# Antibody Fv Substitutions Against a DUF7660 Domain-Containing Protein

The target is the DUF7660 domain-containing protein from *Sphaerimonospora thailandensis*; the binder is an antibody Fv.

Target sequence: MVEVNELGDGLEEVRARGDLVQFIQGLRLNLREDSSSWENVSLDGYLEAMSAWLEDLEGLMNNKGHPVPENPSWALIAEMLQAAAVYE

Starting Fv, the first parent sequence: VH: QVQLVQSGAEVKKPGSSVKVSCKASGGRSRSQAISWVRQAPGQGLEWMGGILRFFDDINYAQKFQGRVTITADESTSTAYMELSSLRSEDTAVYYCARLVRLSSSSGGRRASAFLIWGQGTTVTVSS VL: QSALTQPASVSASPGQSITISCTGTSSDIGKYNSVSWYQQHPGKAPKLLIFDVSSRPSGVSHRFSGSKSGNTASLTISGLQAEDEADYYCASLLEVLYAVFGTGTKVTVL

Predicted structure:
């Protein structure tokens, strides 16, 4: 039985490399089962959105009053991968 | 095709508040970045603030900081703008507009613009 | 952030070309290529004409073109037609979810 999670599910649980592996498998399942929730479904569009989100990251963090991290955590990488699905 | 439908006209007294809604409907596209822009009679467009719905990222123009509150309800695809401590100078048409990243002729990174606009909500503040 | 400066009005006869300027600073127009132009007929919501300085969205006439030099962006309307009589606004997107509009230009077709 395949359970389809919503985008954003499990992000808080990403602490180590293995958690990111599982998070990515969740994204793959979500794309297959609920692609209508994705703005960026082509590989080219997804990669472009990822680049755009990263370019905007400082502004996004500043708008929330959060510091911009010097080094990416596994959680930040997971956040980036999720953001690329919906960033328009 | 995505549409933005706003709530109806309002007449308010000075000192009160108004809350305008903006519902996204139609099409596949999801309203992720909604801005609020107002236009006083005979005047130009003035950006008030906006929200990135999925990310809960909110920004306000300095002029309205402290008086404007922008929120969104994901379940109903509706954004809201509330303006408090109303004065006669707040009489205007209030628009919501969706910021959309579009493919440019240069072929590089998609560029943002206000492609989709609501019909406008007239707010009249009078004593 | 101050509004971008546009001329208050511009007029010309049908068939002529006009150019509307939009002047900002090195912190907005001079820094970002996220410049867009909007047409507004009386009683109507604005309509996007130009984005990314010079790109036209689908369905917008090739009579509209845009450019930028230094701190000034320009919209050119060639082959002026009666339906082009409207107000025109530039906008600059400075950062994520932050915008500033120009003061607006009323175009009159004589």
């Amino acid at each position: 039985m395949v359970e389809v999670n919503e985008l954003g599910d499990g992000l808080e649980e990403v602490r180590a490399r293995g958690d990111l592996v599982q998070f990515i498998q969740g994204l793959r399942l979500n794309l297959r089962e609920d692609s209508s929730s994705w703005e960026n479904v082509s590989l080219d569009g997804y990669l472009e959105a990822m680049s755009a989100w990263l370019e905007d990251l400082e502004g996004l963090m500043n708008n929330k009053g959060h510091p911009v991290p010097e080094n990416p955590s596994w959680a930040l990488i997971a956040e980036m991968l999720q953001a690329a699905a919906v960033y328009e | 095709q995505v549409q933005l439908v706003q709530s109806g006209a309002e007449v308010k007294k000075p000192g009160s508040s108004v809350k305008v809604s903006c519902k996204a409907s139609g099409g596949r596209s999801r309203s992720q970045a909604i801005s609020w822009v107002r236009q006083a009679p005979g005047q130009g467009l003035e950006w008030m603030g906006g929200i990135l719905r999925f990310f809960d990222d909110i920004n306000y123009a300095q002029k309205f900081q402290g008086r404007v509150t922008i929120t969104a309800d994901e379940s109903t695809s509706t954004a809201y703008m509330e303006l408090s401590s109303l004065r006669s100078e707040d009489t205007a048409v209030y628009y919501c507009a969706r910021l959309v990243r579009l493919s440019s002729s240069s072929g590089g990174r998609r560029a943002s613009a206000f492609l989709i606009w609501g019909q406008g909500t007239t707010v009249t503040v009078s004593s | 952030q101050s509004a971008l400066t546009q001329p208050a009005s511009v007029s010309a006869s049908p068939g002529q070309s006009i150019t509307i300027s939009c002047t900002g600073t090195s912190s907005d127009i001079g820094k970002y290529n996220s410049v867009s132009w909007y047409q507004q007929h009386p009683g109507k919501a604005p309509k996007l004409l130009i984005f990314d300085v010079s790109s036209r969205p689908s369905g917008v006439s090739h009579r509209f073109s845009g450019s930028k030099s230094g701190n000034t962006a320009s919209l050119t309307i060639s082959g002026l037609q009666a339906e082009d009589e409207a107000d025109y606004y530039c906008a600059s997107l400075l950062e994520v979810l932050y915008a500033v509009f120009g003061t607006g230009t009323k175009v009159t077709v004589l």

Structures and outcomes alike come from a structure prediction model, and no binding was measured. Numbering is sequential along each chain; H: and L: mark the binder's heavy and light chains.

## 1. H:D56P with H:R109W

This design places proline in CDR-H2 (H:D56P) and tryptophan in CDR-H3 (H:R109W). It scores below the parent sequence, which is kept. Neither version is placed on the target with confidence, so contacts cannot explain the drop. One inference is that losing the arginine's positive charge hurts against a target rich in acidic residues.

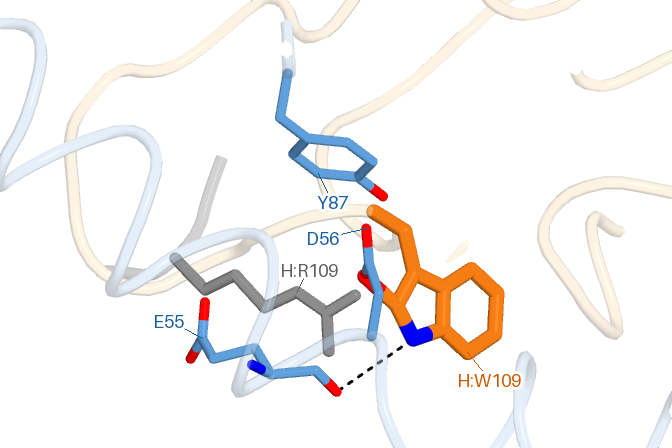
Close-up of H:R109W, with the old side chain gray, the new one orange and target residues E55, D56 and Y87 blue; the old binder is laid onto the new pose. Only one of the repeated predictions is pictured each time, with dashes for its possible hydrogen bonds; a bond that most other predictions lack is treated as absent in the text.

## 2. H:Q32R with H:R110K

H:Q32R adds a positive charge in CDR-H1, while H:R110K exchanges one positive side chain for another in CDR-H3. Predicted binding is essentially unchanged, and the parent sequence stays. Without a reliable pose for either version, the contacts say nothing here. Retaining charge at H:110 may be part of why little shifts.

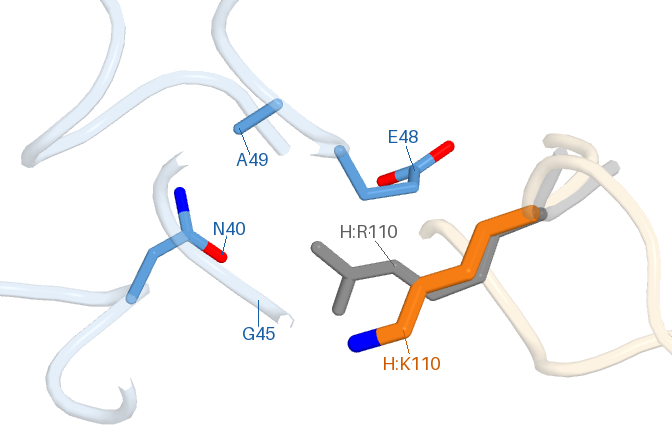
Close-up of H:R110K with target residues N40, G45, E48 and A49.

## 3. H:R28P with H:R101L

Two arginines are replaced, one in CDR-H1 (H:R28P) and one in CDR-H3 (H:R101L). The calculation disfavors the pair, and the parent sequence is retained. The interface is still unresolved before and after. Both substitutions remove positive charge, a plausible but unproven cause, and the two effects cannot be separated.

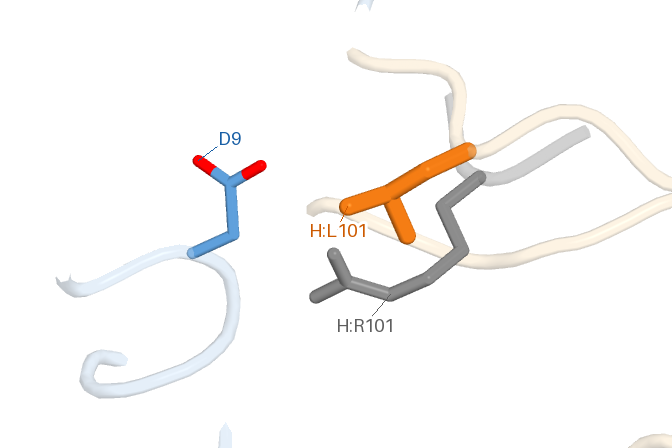
Close-up of H:R101L with target residue D9, the old binder laid onto the new pose.

## 4. H:S29G with H:R109E

H:S29G strips a small polar side chain from CDR-H1, and H:R109E reverses the charge at a CDR-H3 position. Predicted affinity decreases, so neither substitution is carried forward. No trustworthy contacts exist to compare. Glutamate would be expected to repel an acidic target surface, which fits the result without proving it.

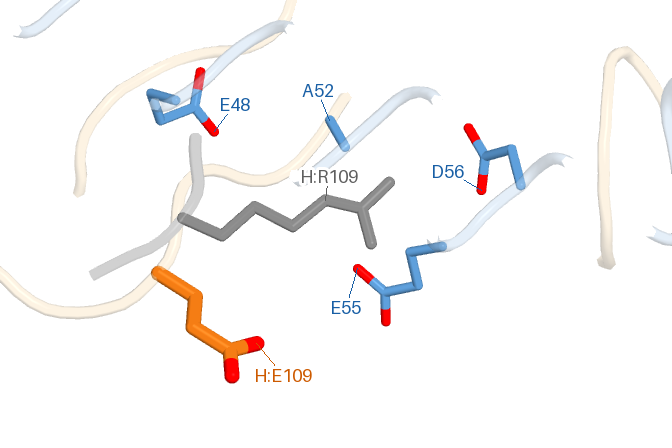
Close-up of H:R109E with target residues E48, A52, E55 and D56.

## 5. H:R30M with H:R98M

Methionine replaces arginine in both CDR-H1 (H:R30M) and CDR-H3 (H:R98M). The design scores below the parent sequence, which remains in place. The predicted pose is again too uncertain to show what either residue touches. Methionine is long but uncharged, so lost charge is a reasonable suspect.

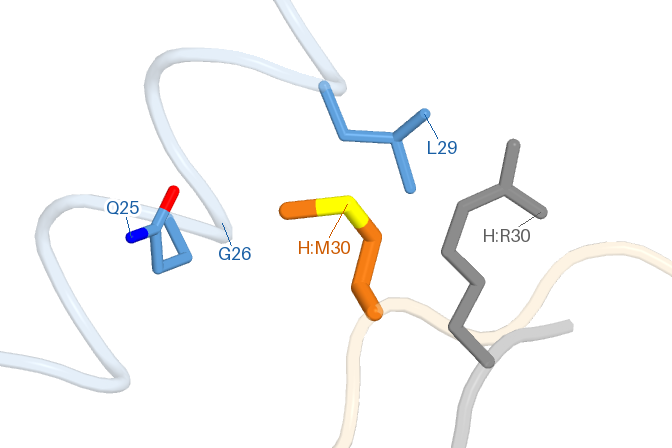
Close-up of H:R30M with target residues Q25, G26 and L29, the old binder laid onto the new pose.

## 6. H:Q32R with H:R110S

H:Q32R returns, this time beside H:R110S, which puts a short, neutral side chain in CDR-H3. Predicted binding is reduced, and the parent sequence is kept. Contacts remain unresolved, but design 2 offers a useful comparison: with the same H:Q32R, lysine at H:110 holds level while serine does not. That suggests a long, positive side chain matters there.

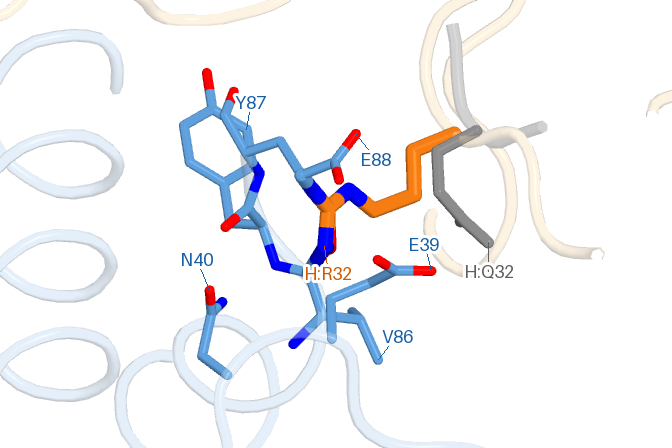
Close-up of H:Q32R with target residues E39, N40, V86, Y87 and E88.

## 7. H:Q32L with H:R109P

H:Q32L makes a CDR-H1 position hydrophobic, and H:R109P puts proline in CDR-H3. The calculation ranks this design below the parent sequence, which stays. No dependable contacts are available on either side. Tryptophan, glutamate and now proline at H:109 all accompany a decline, and all three lack arginine's positive charge.

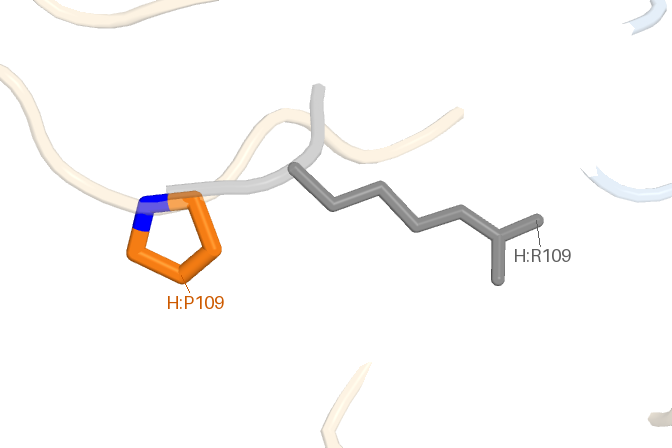
Close-up of H:R109P, the old binder laid onto the new pose; no target residue is close enough to be drawn.

## 8. H:V100R with H:S112R

Two arginines enter CDR-H3, replacing a hydrophobic residue (H:V100R) and a small polar one (H:S112R). Predicted affinity increases, and both substitutions are carried into a new parent sequence. The interface is now modelled with enough confidence to read. H:R100 forms salt bridges with target E39 and E88; H:R112 forms one with target D56, and also hydrogen-bonds to and rests against target Y87. Opposite charges plausibly drive the gain, though the two arginines are not tested apart.

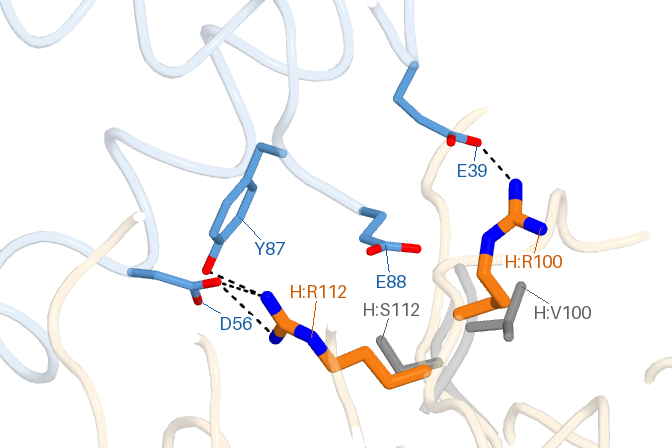
Close-up of H:V100R and H:S112R with target residues E39, D56, Y87 and E88.

## 9. H:R28Y with H:R30Y

Tyrosine replaces two CDR-H1 arginines through H:R28Y and H:R30Y. The design scores below the parent sequence, which is retained. Before the change, H:R28 shares a backbone-to-backbone hydrogen bond with target S37, while the H:R30 side chain bonds to the backbone of target L7 and touches S37. Afterward the pose is no longer reliable. Tyrosine's different size and lack of charge may matter, but the contacts do not settle it.

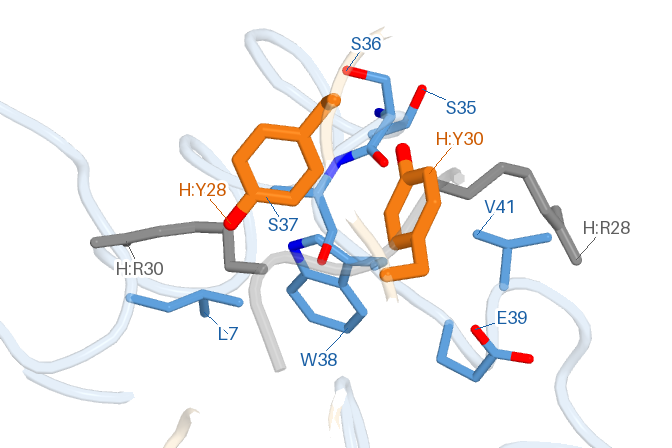
Close-up of H:R28Y and H:R30Y with target residues L7, S35, S36, S37, W38, E39 and V41, the variant laid onto the earlier design's pose.

## 10. H:D57Q with H:R101W

H:D57Q neutralizes an acid in CDR-H2, and H:R101W brings a large aromatic into CDR-H3. Predicted binding is reduced, and the parent sequence remains. H:Q57 keeps its hydrogen bond to target N63 and adds one to the backbone of L60. H:W101 gains contact with target D56 but gives up the salt bridge to E48 that H:R101 makes. That lost charge pairing is the likelier cause, since tryptophan cannot replace it.

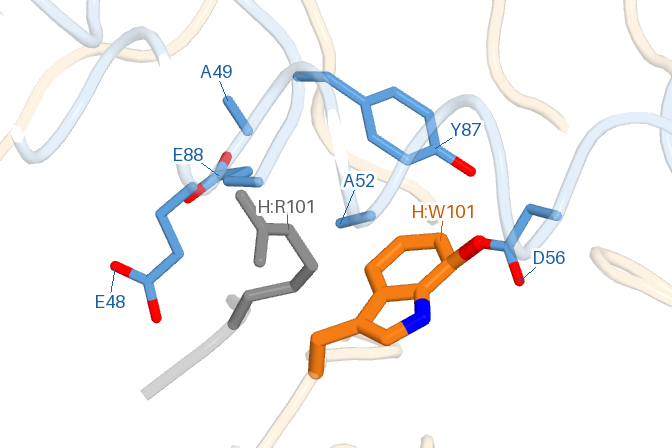
Close-up of H:R101W with target residues E48, A49, A52, D56, Y87 and E88.

## 11. H:R101Y with L:V96I

H:R101Y changes the same CDR-H3 arginine, and L:V96I slightly enlarges a hydrophobic residue in CDR-L3. This design falls far below the parent sequence, which is kept. In the parent, H:R101 pairs with target E48 and lies against A52, Y87 and E88, while L:V96 touches D56 and L60. The variant has no trustworthy pose. Loss of arginine's charge is a probable contributor, but the share owed to isoleucine is unknown.

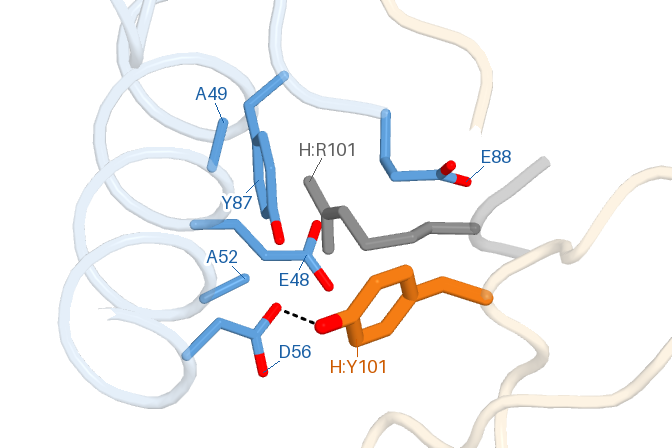
Close-up of H:R101Y with target residues E48, A49, A52, D56, Y87 and E88.

## 12. H:D57N with H:R110K

H:D57N removes a negative charge from CDR-H2, and H:R110K swaps one positive CDR-H3 side chain for another. The pair is strongly favored by the calculation and becomes the new parent sequence. H:N57 keeps its contacts with target L60 and N63 and gains a hydrogen bond to the backbone of L60. H:K110 still lies against target E48, though the modelled salt bridge is gone. Relieving repulsion between H:D57 and an acidic target may help, but the pair is not separated.

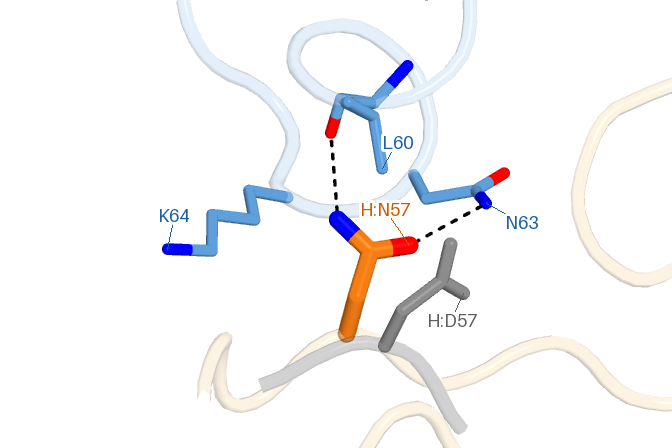
Close-up of H:D57N with target residues L60, N63 and K64.

## 13. H:I58H with H:R101G

H:I58H introduces a polar ring in CDR-H2, and H:R101G removes a whole side chain from CDR-H3. Predicted affinity decreases, leaving the parent sequence in place. Residue H:58 has only marginal contact with target N63 in either form. H:G101, by contrast, loses the salt bridge to target E48 and the hydrogen bond to the backbone of Y87, keeping a slight touch on E88. Glycine has no side chain to make those contacts, the likeliest reason for the decline.

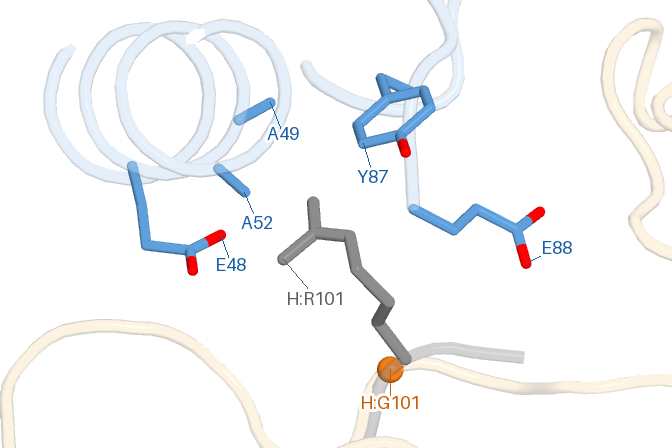
Close-up of H:R101G with target residues E48, A49, A52, Y87 and E88.

## 14. H:F54L with L:V96Y

H:F54L trims an aromatic in CDR-H2, while L:V96Y adds one in CDR-L3. The result is far worse by prediction, and the parent sequence stays. H:F54 lies against target L7, G8, Q82 and V86; leucine keeps only V86. L:Y96 trades contact with target D56 and L60 for G59, retaining its backbone hydrogen bond to N63. Leucine's smaller surface may account for part of the loss, but both positions lose contacts.

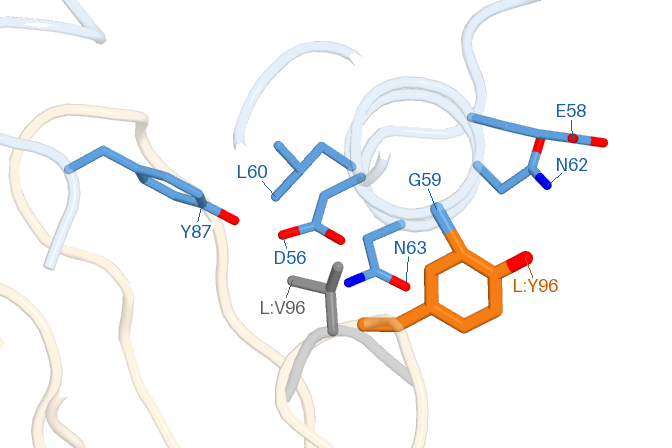
Close-up of L:V96Y with target residues D56, E58, G59, L60, N62, N63 and Y87.

## 15. H:A33N with H:R53S

H:A33N places a polar side chain in CDR-H1, and H:R53S shortens and neutralizes a CDR-H2 residue. The design scores above the parent sequence, so both substitutions are carried forward. Residue H:33 makes the same backbone hydrogen bond to target E88 before and after, and H:53 has no lasting contact with the target in either form. The listed contacts therefore do not explain the gain.

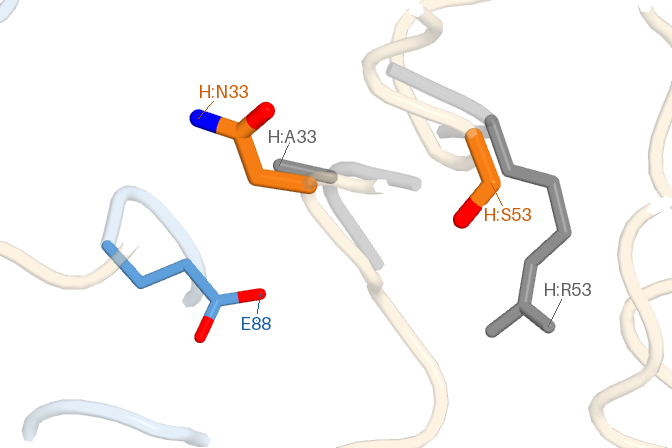
Close-up of H:A33N and H:R53S with target residue E88.

## 16. H:L115A with L:D28N

H:L115A shrinks a hydrophobic residue in CDR-H3, and L:D28N neutralizes an acid in CDR-L1. The calculation sees no meaningful difference, and the parent sequence is retained. Neither position meets the target before or after, which fits the flat result. Elsewhere, H:R28 gains a hydrogen bond to the backbone of target W38, with no visible benefit to the ranking.

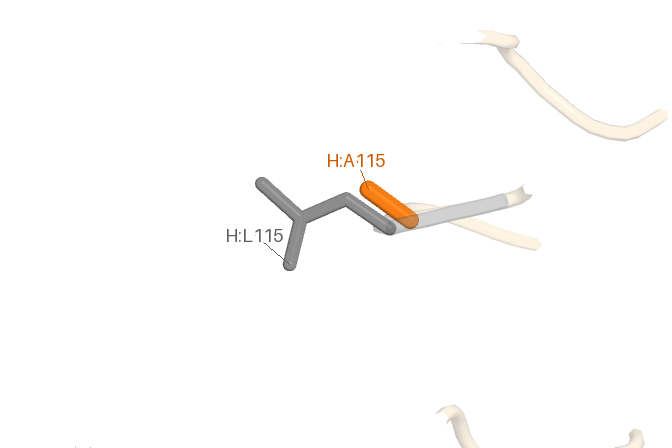
Close-up of H:L115A; no target residue is close enough to be drawn.

## 17. L:L94I with L:E95Q

In CDR-L3, L:L94I exchanges similar hydrophobic residues and L:E95Q removes a negative charge. Predicted binding is again about level, and the parent sequence stays. Both side chains sit away from the target in either version. H:S29 loses its contact with target E39, but the ranking hardly responds.

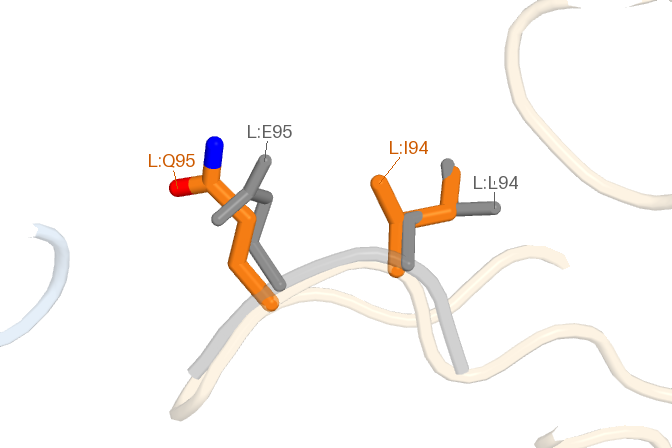
Close-up of L:L94I and L:E95Q; no target residue is close enough to be drawn.

## Best design and what the target wants

The best design is the one from section 15, predicted to be far better than the starting Fv. It carries H:A33N, H:R53S, H:D57N, H:V100R, H:R110K and H:S112R.

Best sequence: VH: QVQLVQSGAEVKKPGSSVKVSCKASGGRSRSQNISWVRQAPGQGLEWMGGILSFFDNINYAQKFQGRVTITADESTSTAYMELSSLRSEDTAVYYCARLRRLSSSSGGRKARAFLIWGQGTTVTVSS VL: QSALTQPASVSASPGQSITISCTGTSSDIGKYNSVSWYQQHPGKAPKLLIFDVSSRPSGVSHRFSGSKSGNTASLTISGLQAEDEADYYCASLLEVLYAVFGTGTKVTVL

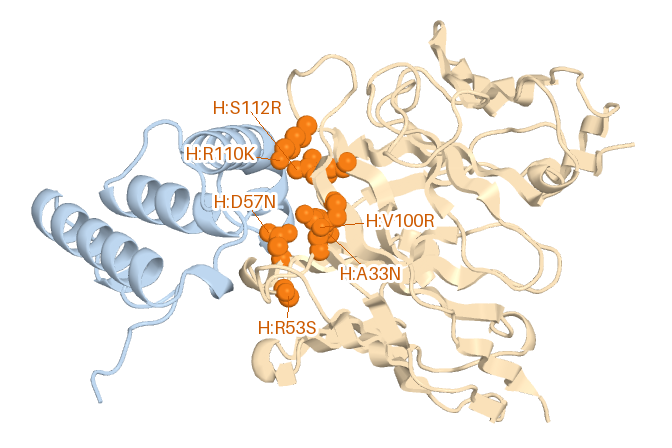
The whole final complex, with the target pale blue, the binder pale orange and the side chains that differ from the start shown as orange spheres.

The predictions favor a positively charged CDR-H3 against this acidic target. In the best model, H:R98 and H:R100 pair with target E88, H:R100 also with E39, H:R101 with E48, H:R109 with E55 and H:R112 with D56, while H:K110 lies against E48. Long, basic side chains suit these positions. Every neutral replacement tried at H:98, H:101, H:109 or H:110 accompanies a decline, as does glutamate at H:109, although each came with a second substitution.

CDR-H2 supplies the hydrophobic and polar contacts. H:F54 reaches target L7, G8, Q82 and V86, and H:F55, never varied, meets W53, A83, V86 and Y87. Large aromatics appear to suit this area, and leucine at H:54 looks risky. At H:57, a neutral amide that bonds to target L60 and N63 seems preferable to an acid, though asparagine was favored only alongside H:R110K, and glutamine appeared in a design that declined.

In CDR-L3, the compact L:V96 fits beside target D56 and L60; isoleucine and tyrosine both appear in much weaker designs, but never alone. The CDR-H1 arginines H:28 and H:30 are also best left in place, with the same doubt. Changes away from the contact surface, as at H:115, L:28, L:94 and L:95, are predicted to matter little, yet the gain with H:A33N and H:R53S shows that contacts do not account for everything.